Q: The target is a pentatricopeptide repeat-containing protein from Pentapetalae: MDENEVEPNVNTFKILISIYCGMGHWNNTYKYFTEMIEEKCLRPSESVYDMVLKQLRKAGQLRKHEELVEKMVDRGFASRSV

The starting binder is a nanobody: EVQLVESGGGLVQPGGSLRLSCAASGRTSSIAIMAWFRQAPGQEREFVAGIVWDFNLRLYADSVRGRFTNSRDNSKNTLYLQMNSLRAEDTAVYYCAAISGRLFFRVAREEAYAYWGQGTLVTVSS

Here is the predicted structure of the unmutated complex.
Amino acid sequence: MDENEVEPNVNTFKILISIYCGMGHWNNTYKYFTEMIEEKCLRPSESVYDMVLKQLRKAGQLRKHEELVEKMVDRGFASRSV
Amino acid sequence: EVQLVESGGGLVQPGGSLRLSCAASGRTSSIAIMAWFRQAPGQEREFVAGIVWDFNLRLYADSVRGRFTNSRDNSKNTLYLQMNSLRAEDTAVYYCAAISGRLFFRVAREEAYAYWGQGTLVTVSS
């Protein structure tokens, strides 16, 4: 069970972000994603990051999309590809 | 093999309150999420409220936020839905449902739920 593994705080954020993103609750998705990377200094998995960006883009949430990319790049968790 | 039994439905006046219960039995240790859905006549079944069992994380549809509160009794494997400030548009059959897998992205989608109760009717009418 992923919830019972070594890093429960990372799993907690993954669950919260997945739930709110799936519900289309973009403010909470953004809130918990930024809390994870900025307040808790935890690295989101590639799958969580890709899911959030895809859903934000699909829903027309382009400012939140751009802000999350910028924050991930600024923290060294992602790079802008060539 | 999870069985879900709802209770507590009934007739209530607008502005009134009801409390629904959903008792789970069987292989309940595998339940990851329990939720309430509702279906008004001629409408699709819609998510109302849910709980991520291990975290006691409570989730609400926007239409009921601030009026409905879900909670659990872990010792009885029971999910409750306290419905306050009821309105005519809350009239529906309310269903309890459960996911045993980790389908968190789909928590508000009825297709993600493997286990369903029989439903309990809530009628809000003056």
């Amino acid at each position: 069970m992923d919830e019972n593994e070594v890093e429960p705080n990372v799993n907690t954020f993954k669950i919260l972000i997945s739930i709110y993103c799936g519900m289309g609750h973009w403010n909470n998705t953004y809130k918990y994603f930024t809390e994870m990377i900025e307040e808790k200094c935890l690295r989101p998995s590639e799958s969580v990051y890709d899911m959030v960006l895809k859903q934000l883009r699909k829903a027309g949430q382009l400012r939140k999309h751009e802000e999350l990319v910028e924050k991930m790049v600024d923290r060294g968790f992602a790079s802008r590809s060539v | 093999e999870v069985q879900l039994v709802e209770s507590g439905g009934g007739l209530v006046q607008p502005g009134g309150s009801l409390r629904l219960s959903c008792a789970a039995s069987g292989r309940t240790s595998s339940i990851a999420i329990m939720a309430w859905f509702r279906q008004a006549p001629g409408q699709e079944r819609e998510f109302v409220a849910g709980i991520v069992w291990d975290f006691n994380l409570r989730l609400y549809a926007d239409s009921v936020r601030g009026r409905f509160t879900n909670s659990r009794d872990n010792s009885k494997n029971t999910l409750y839905l306290q419905m306050n400030s009821l309105r005519a548009e809350d009239t529906a059959v309310y269903y309890c449902a459960a996911i045993s897998g980790r389908l968190f992205f789909r928590v508000a989608r009825e297709e993600a739920y493997a286990y369903w109760g029989q439903g309990t009717l809530v009628t809000v009418s003056s």

Where do they meet?

A: On a mostly helical, largely hydrophobic patch. Numbering runs sequentially along each chain, with no antibody scheme. From the binder's CDR2, Phe55 lies on target Ile15, Leu57 on Leu16, and Leu59 on Ile19 and Tyr20. From CDR3, Phe104 covers target Ile15 and Ile19, while Phe105 meets Cys21, Gly22, Met51 and Gln55. Binder Val107 and framework Phe47 share target Met23. All structures and binding outcomes here are computer predictions, not measurements.

Q: Is the binder's Phe104Leu/Phe105Tyr variant predicted to bind more strongly?

A: No, more weakly, and the model cannot place it confidently. Leucine removes the ring over target Ile15 and Ile19, while tyrosine adds a hydroxyl near Cys21 and Met51. Either could disturb the fit.

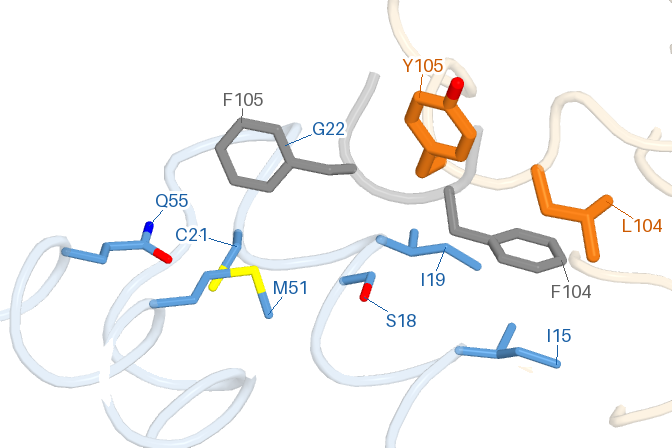
Phe104Leu/Phe105Tyr near target Ile15, Ile19, Cys21 and Met51, with old side chains gray, new ones orange and target residues blue. Here and below, any dashes link polar atoms that lie close in one sampled model; a bond that most other predictions lack is treated as absent in the text.

Q: Predicted gain, loss or no change from Leu57Trp/Phe104Tyr?

A: Loss, with no reliable pose. Tryptophan may be too bulky where leucine met target Leu16, but this trial cannot separate that from the new hydroxyl at binder position 104.

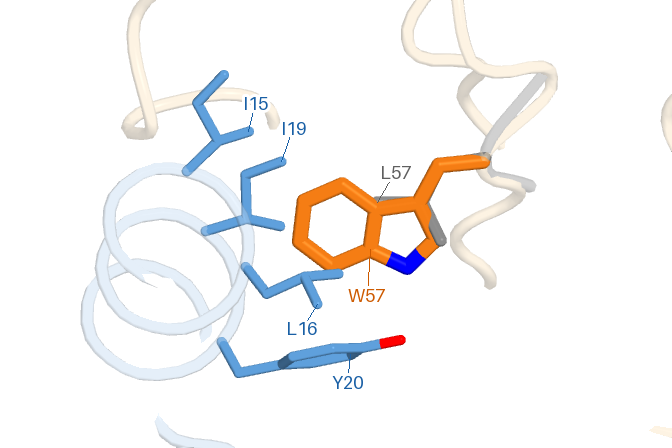
Leu57Trp, laid onto the earlier pose, near target Leu16 and Tyr20.

Q: In the model, does Arg102Leu/Phe104Leu tighten or loosen the complex?

A: It loosens it, leaving the pose uncertain. Binder Arg102 had no steady contact to lose. Suspicion falls on again removing the ring from target Ile15 and Ile19, though neither substitution is isolated.

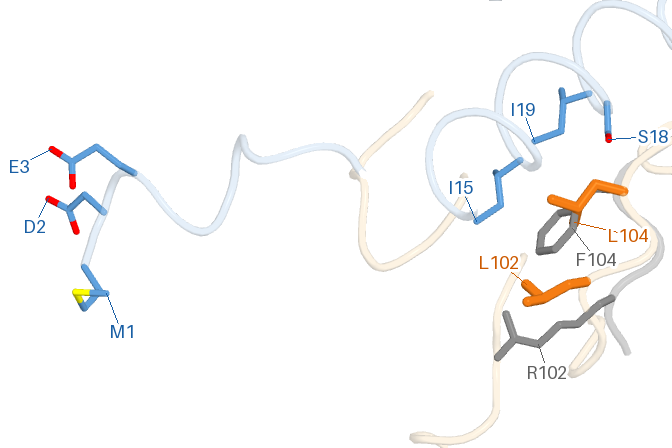
Arg102Leu/Phe104Leu near target Glu3, Ile15 and Ile19.

Q: Is the predicted effect of Phe104Tyr/Ala108Ile on affinity enhancing, neutral or detrimental?

A: Enhancing, and this becomes the running best. Tyrosine keeps the ring on target Ile15 and Ile19, and isoleucine rests against Met23, which alanine only grazed. Binder Val52 gains target Ile19, while Phe47 loses Met23 and Leu57 eases off Leu16. Fuller coverage of the methionine plausibly helps, but the credit belongs to the pair. Since Tyr104 is tolerated here, Trp57 looks the likelier trouble earlier.

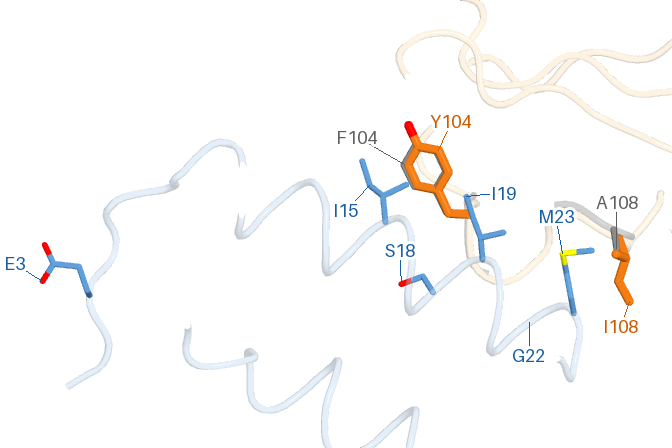
Phe104Tyr/Ala108Ile near target Ile15, Ile19 and Met23.

Q: Is Leu57Gly/Ile108Met expected to bind more strongly than that running best?

A: No, far more weakly, without a dependable pose. Binder Leu57 only brushed target Leu16 and Tyr20, but glycine could make its loop floppier. Flexible methionine may also sit less snugly on target Met23 than branched isoleucine.

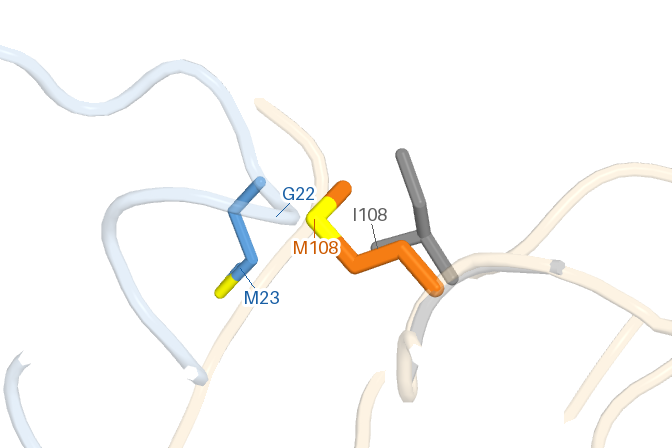
Ile108Met, laid onto the earlier pose, near target Gly22 and Met23.

Q: Does the model show a gain, loss or no change from Leu59Val/Tyr104Ile?

A: A large loss, and no clear placement. Binder Leu59 spanned target Ile19, Tyr20 and Met23, and valine has less reach. Isoleucine gives up the flat ring on Ile15 and Ile19. Both probably thin the packing around Ile19.

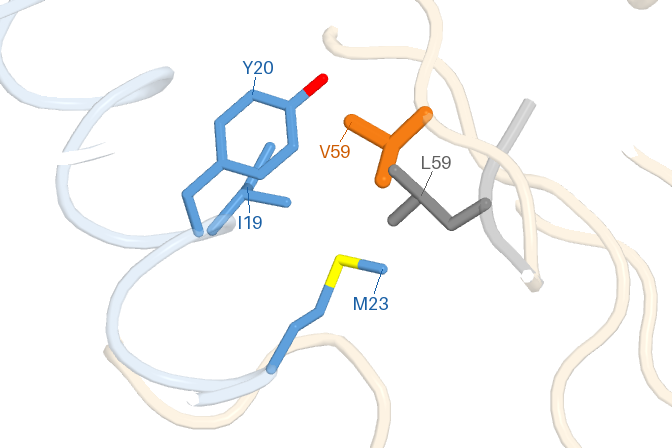
Leu59Val near target Ile19, Tyr20 and Met23.

Q: Does Tyr104Glu/Ile108Tyr tighten or loosen the modelled complex?

A: It loosens it greatly, and the pose becomes doubtful. Glutamate brings a charge to target Ile15 and Ile19, where shedding its water would be costly. Tyrosine may also be oversized for the spot beside Met23.

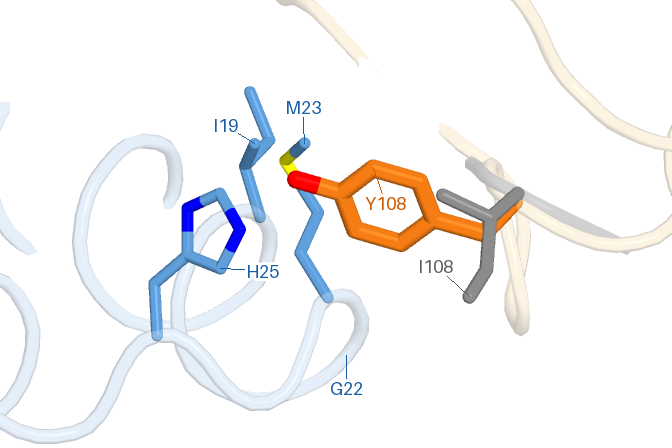
Ile108Tyr, laid onto the earlier pose, near target Met23 and His25.

Q: How would you classify the predicted effect of Asp54Ser/Arg102Asp?

A: Strongly enhancing, and both are carried into the new running best. Binder position 54 has no steady contact before or after. Asp102 just reaches target Lys14, whereas arginine made no lasting contact, and binder Phe55 and Leu57 settle onto target Leu16. Replacing a positive charge with a negative one near a lysine makes electrostatic sense, although the serine may contribute too.

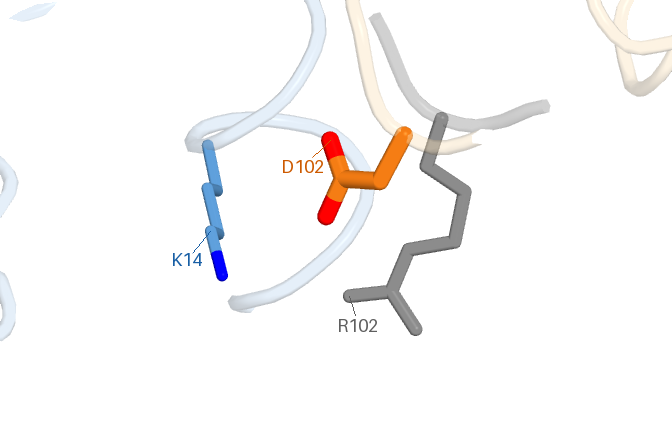
Arg102Asp beside target Lys14.

Q: Is Val107Asn predicted to strengthen binding?

A: No, it appears to bind far more weakly, with no trustworthy pose. Binder Val107 lay against target Ile19 and Met23. Asparagine is similar in size, but those side chains offer its amide little hydrogen bonding, so polarity is the likely problem.

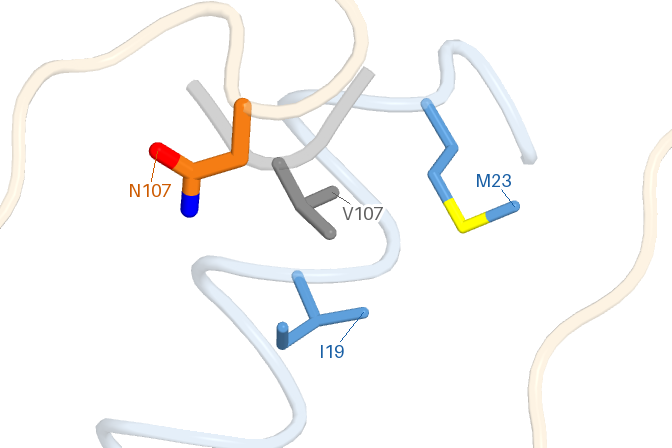
Val107Asn, laid onto the earlier pose, near target Ile19 and Met23.

Q: Computed gain, loss or no change from Asp102Gly/Phe105Val?

A: A heavy loss, and the model finds no convincing arrangement. Glycine removes the charge near target Lys14, and valine is probably too small to span Cys21, Gly22, Met51 and Gln55 as phenylalanine did. Their shares cannot be separated.

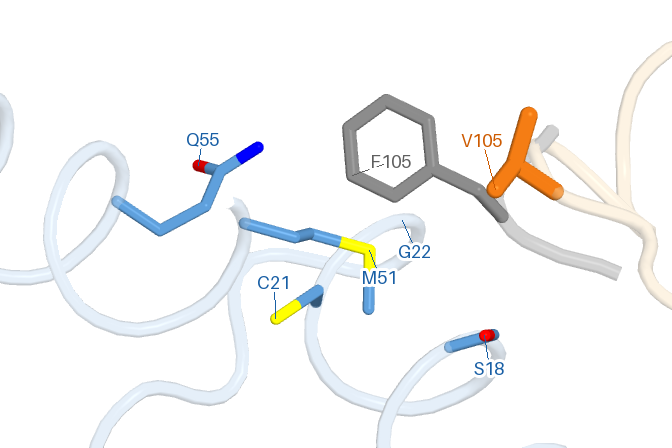
Phe105Val near target Cys21, Gly22, Met51 and Gln55.

Q: In the model, does Phe55Leu tighten or loosen the complex?

A: It tightens it, giving a new running best. Leucine keeps target Ile15 and Leu16 but gives up Val6. Binder Leu57 also lets go of target Leu16, and Leu59 of Tyr20. These losses do not explain a gain; perhaps the smaller side chain lets the binder seat better. In this design, binder Asp102 forms a salt bridge with target Lys14.

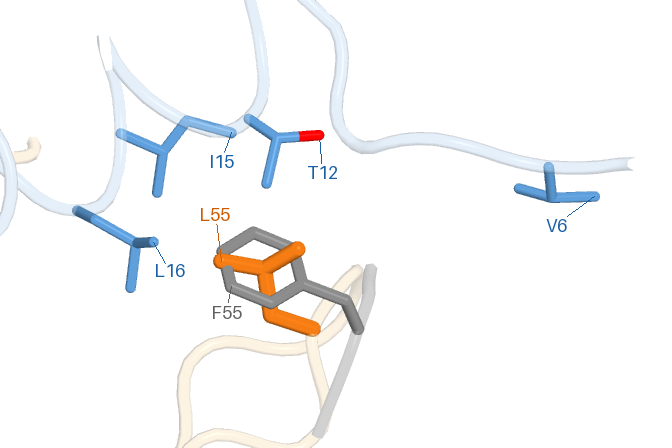
Phe55Leu near target Val6, Ile15 and Leu16.

Q: Is Arg109Lys/Ala114Asp computed to be enhancing, neutral or detrimental?

A: Detrimental. Neither binder position touches the target steadily, before or after, yet the salt bridge from Asp102 to target Lys14 disappears. An indirect shift in CDR3 could be responsible.

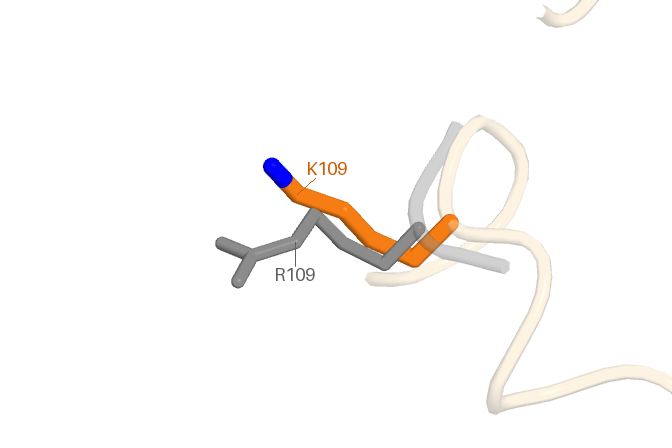
Arg109Lys, with no target residue close enough to be drawn.

Q: Is the Asp102Ala/Tyr104Asn variant expected to bind more strongly?

A: No, much more weakly, and its position is unresolved. Alanine cannot pair with target Lys14, and asparagine puts a small polar group where a ring covered Ile15 and Ile19. Either could be costly.

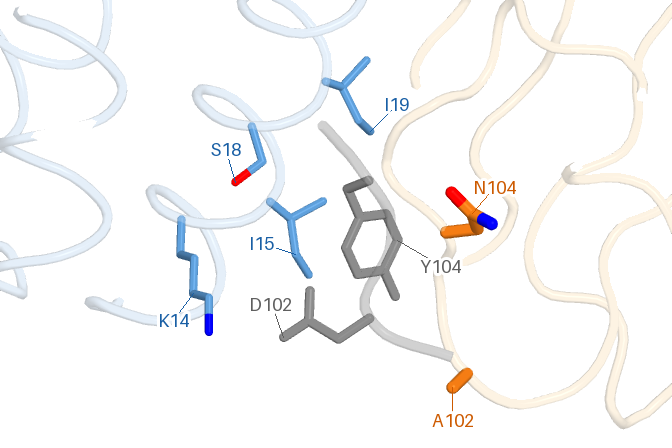
Asp102Ala/Tyr104Asn near target Lys14, Ile15 and Ile19.

Q: Predicted gain, loss or no change from Ile99Thr/Asp102Gln?

A: Loss. Uncharged glutamine makes no steady contact where aspartate paired with target Lys14. Binder Val107 also loses target Ile19, though Leu57 regains Leu16. Position 99 has no stable contact in either form, so the missing salt bridge is the simpler explanation, without excluding a threonine effect on the loop.

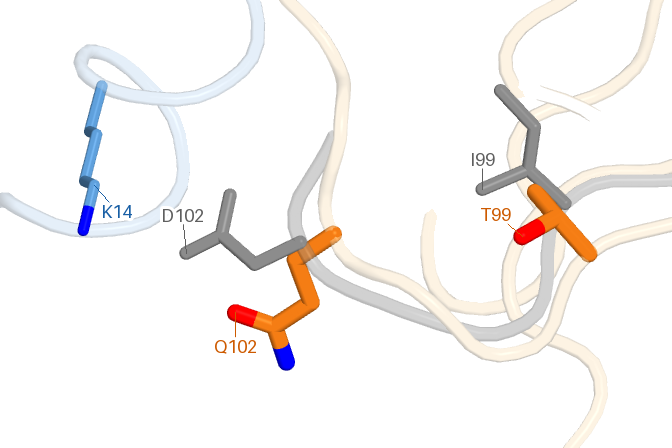
Ile99Thr/Asp102Gln with target Lys14.

Q: Does Ser54Phe tighten or loosen the modelled complex?

A: It loosens it. Binder Ser54 skimmed target Ile15, but the larger phenylalanine finds no lasting contact, and the Asp102 bridge to target Lys14 is lost. The extra bulk may nudge the binder out of position.

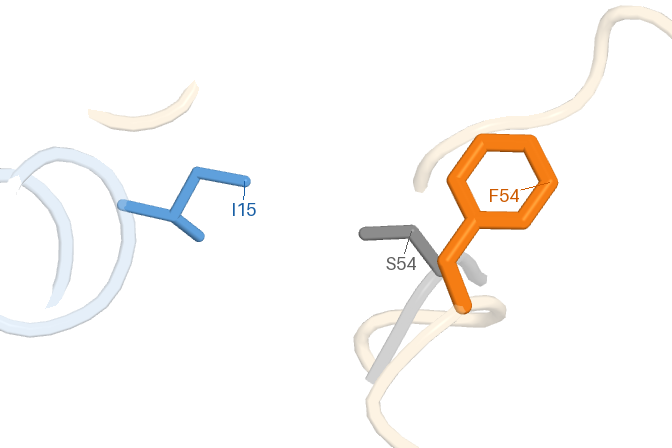
Ser54Phe near target Ile15.

Q: How does Tyr104Leu rate for predicted affinity?

A: Severely detrimental. Leucine still meets target Ile15 and Ile19 and adds Ser18, but neighbouring binder Phe105 shifts toward Ser18 and loses Gly22 and Gln55. The ring at 104 therefore seems to position its neighbour as well as cover the helix. This fits the earlier setbacks whenever that ring was removed.

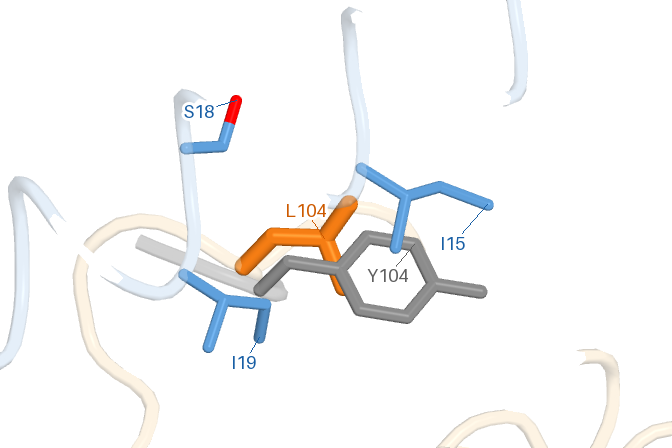
Tyr104Leu near target Ile15, Ser18 and Ile19.

Q: Is Ile33Ser predicted to bind more strongly?

A: No, far more weakly, with no settled pose. Binder Ile33, in CDR1, made only glancing contact with target Ile19, too little to explain such a drop. It may support the binding loops in a way that small, polar serine cannot.

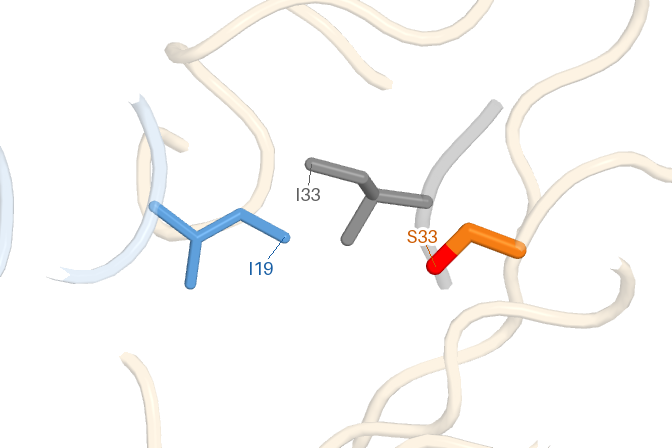
Ile33Ser near target Ile19.

Q: Does the model give a gain, loss or no change for Arg109Lys alone?

A: Essentially no change, so the running best stays. Both side chains are positive and neither holds a target contact, although binder Leu59 regains target Tyr20. This points to Ala114Asp, alone or in combination, as the cause of the earlier paired loss.

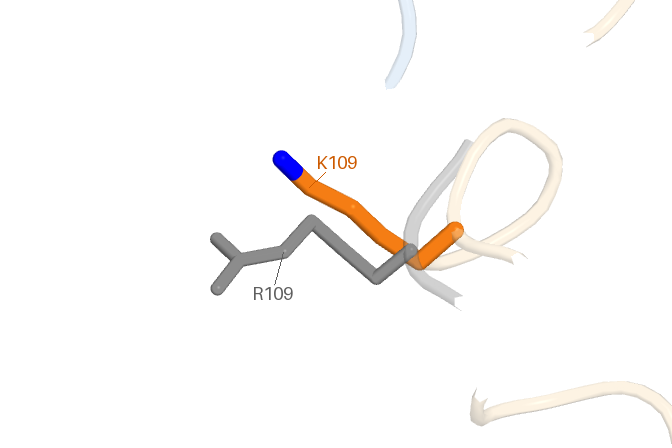
Arg109Lys, with no target residue within drawing range.

Q: Which design is best overall?

A: The one carrying Asp54Ser/Phe55Leu/Arg102Asp/Phe104Tyr/Ala108Ile. It is predicted to bind far better than the start, with moderate confidence in its interface. Its sequence is: EVQLVESGGGLVQPGGSLRLSCAASGRTSSIAIMAWFRQAPGQEREFVAGIVWSLNLRLYADSVRGRFTNSRDNSKNTLYLQMNSLRAEDTAVYYCAAISGDLYFRVIREEAYAYWGQGTLVTVSS

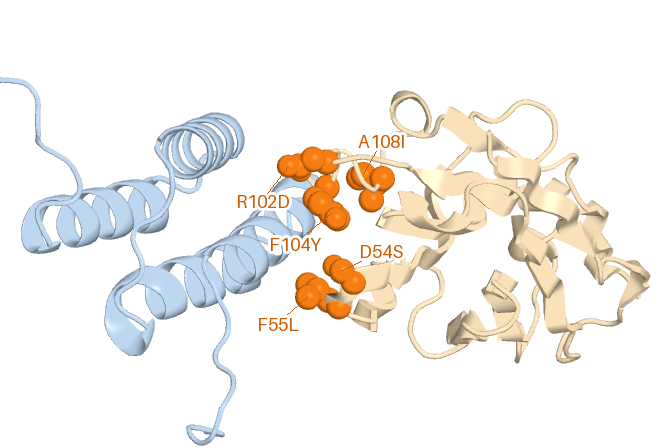
The final complex, with the target pale blue, the binder pale orange and side chains that differ from the start as orange spheres.

Q: What does this target want from a binder?

A: The predictions favor close hydrophobic packing around target Ile15, Ile19 and Met23, with a negative charge facing Lys14. In CDR3, that means aspartate at 102, an aromatic ring at 104, phenylalanine at 105 against target Cys21, Gly22, Met51 and Gln55, and branched nonpolar residues at 107 and 108 on Met23. In CDR2, they favor leucine over phenylalanine at 55, with Val52 and Leu59 on target Ile19. Binder Ile33 is worth keeping despite its slight contact.

They disfavor polar substitutions at binder positions 33 and 107, loss of the ring at 104 and phenylalanine at 54. From paired substitutions only, they also caution against neutralizing 102, shrinking 59 or 105, putting bulky rings at 57 or 108, and placing aspartate at 114.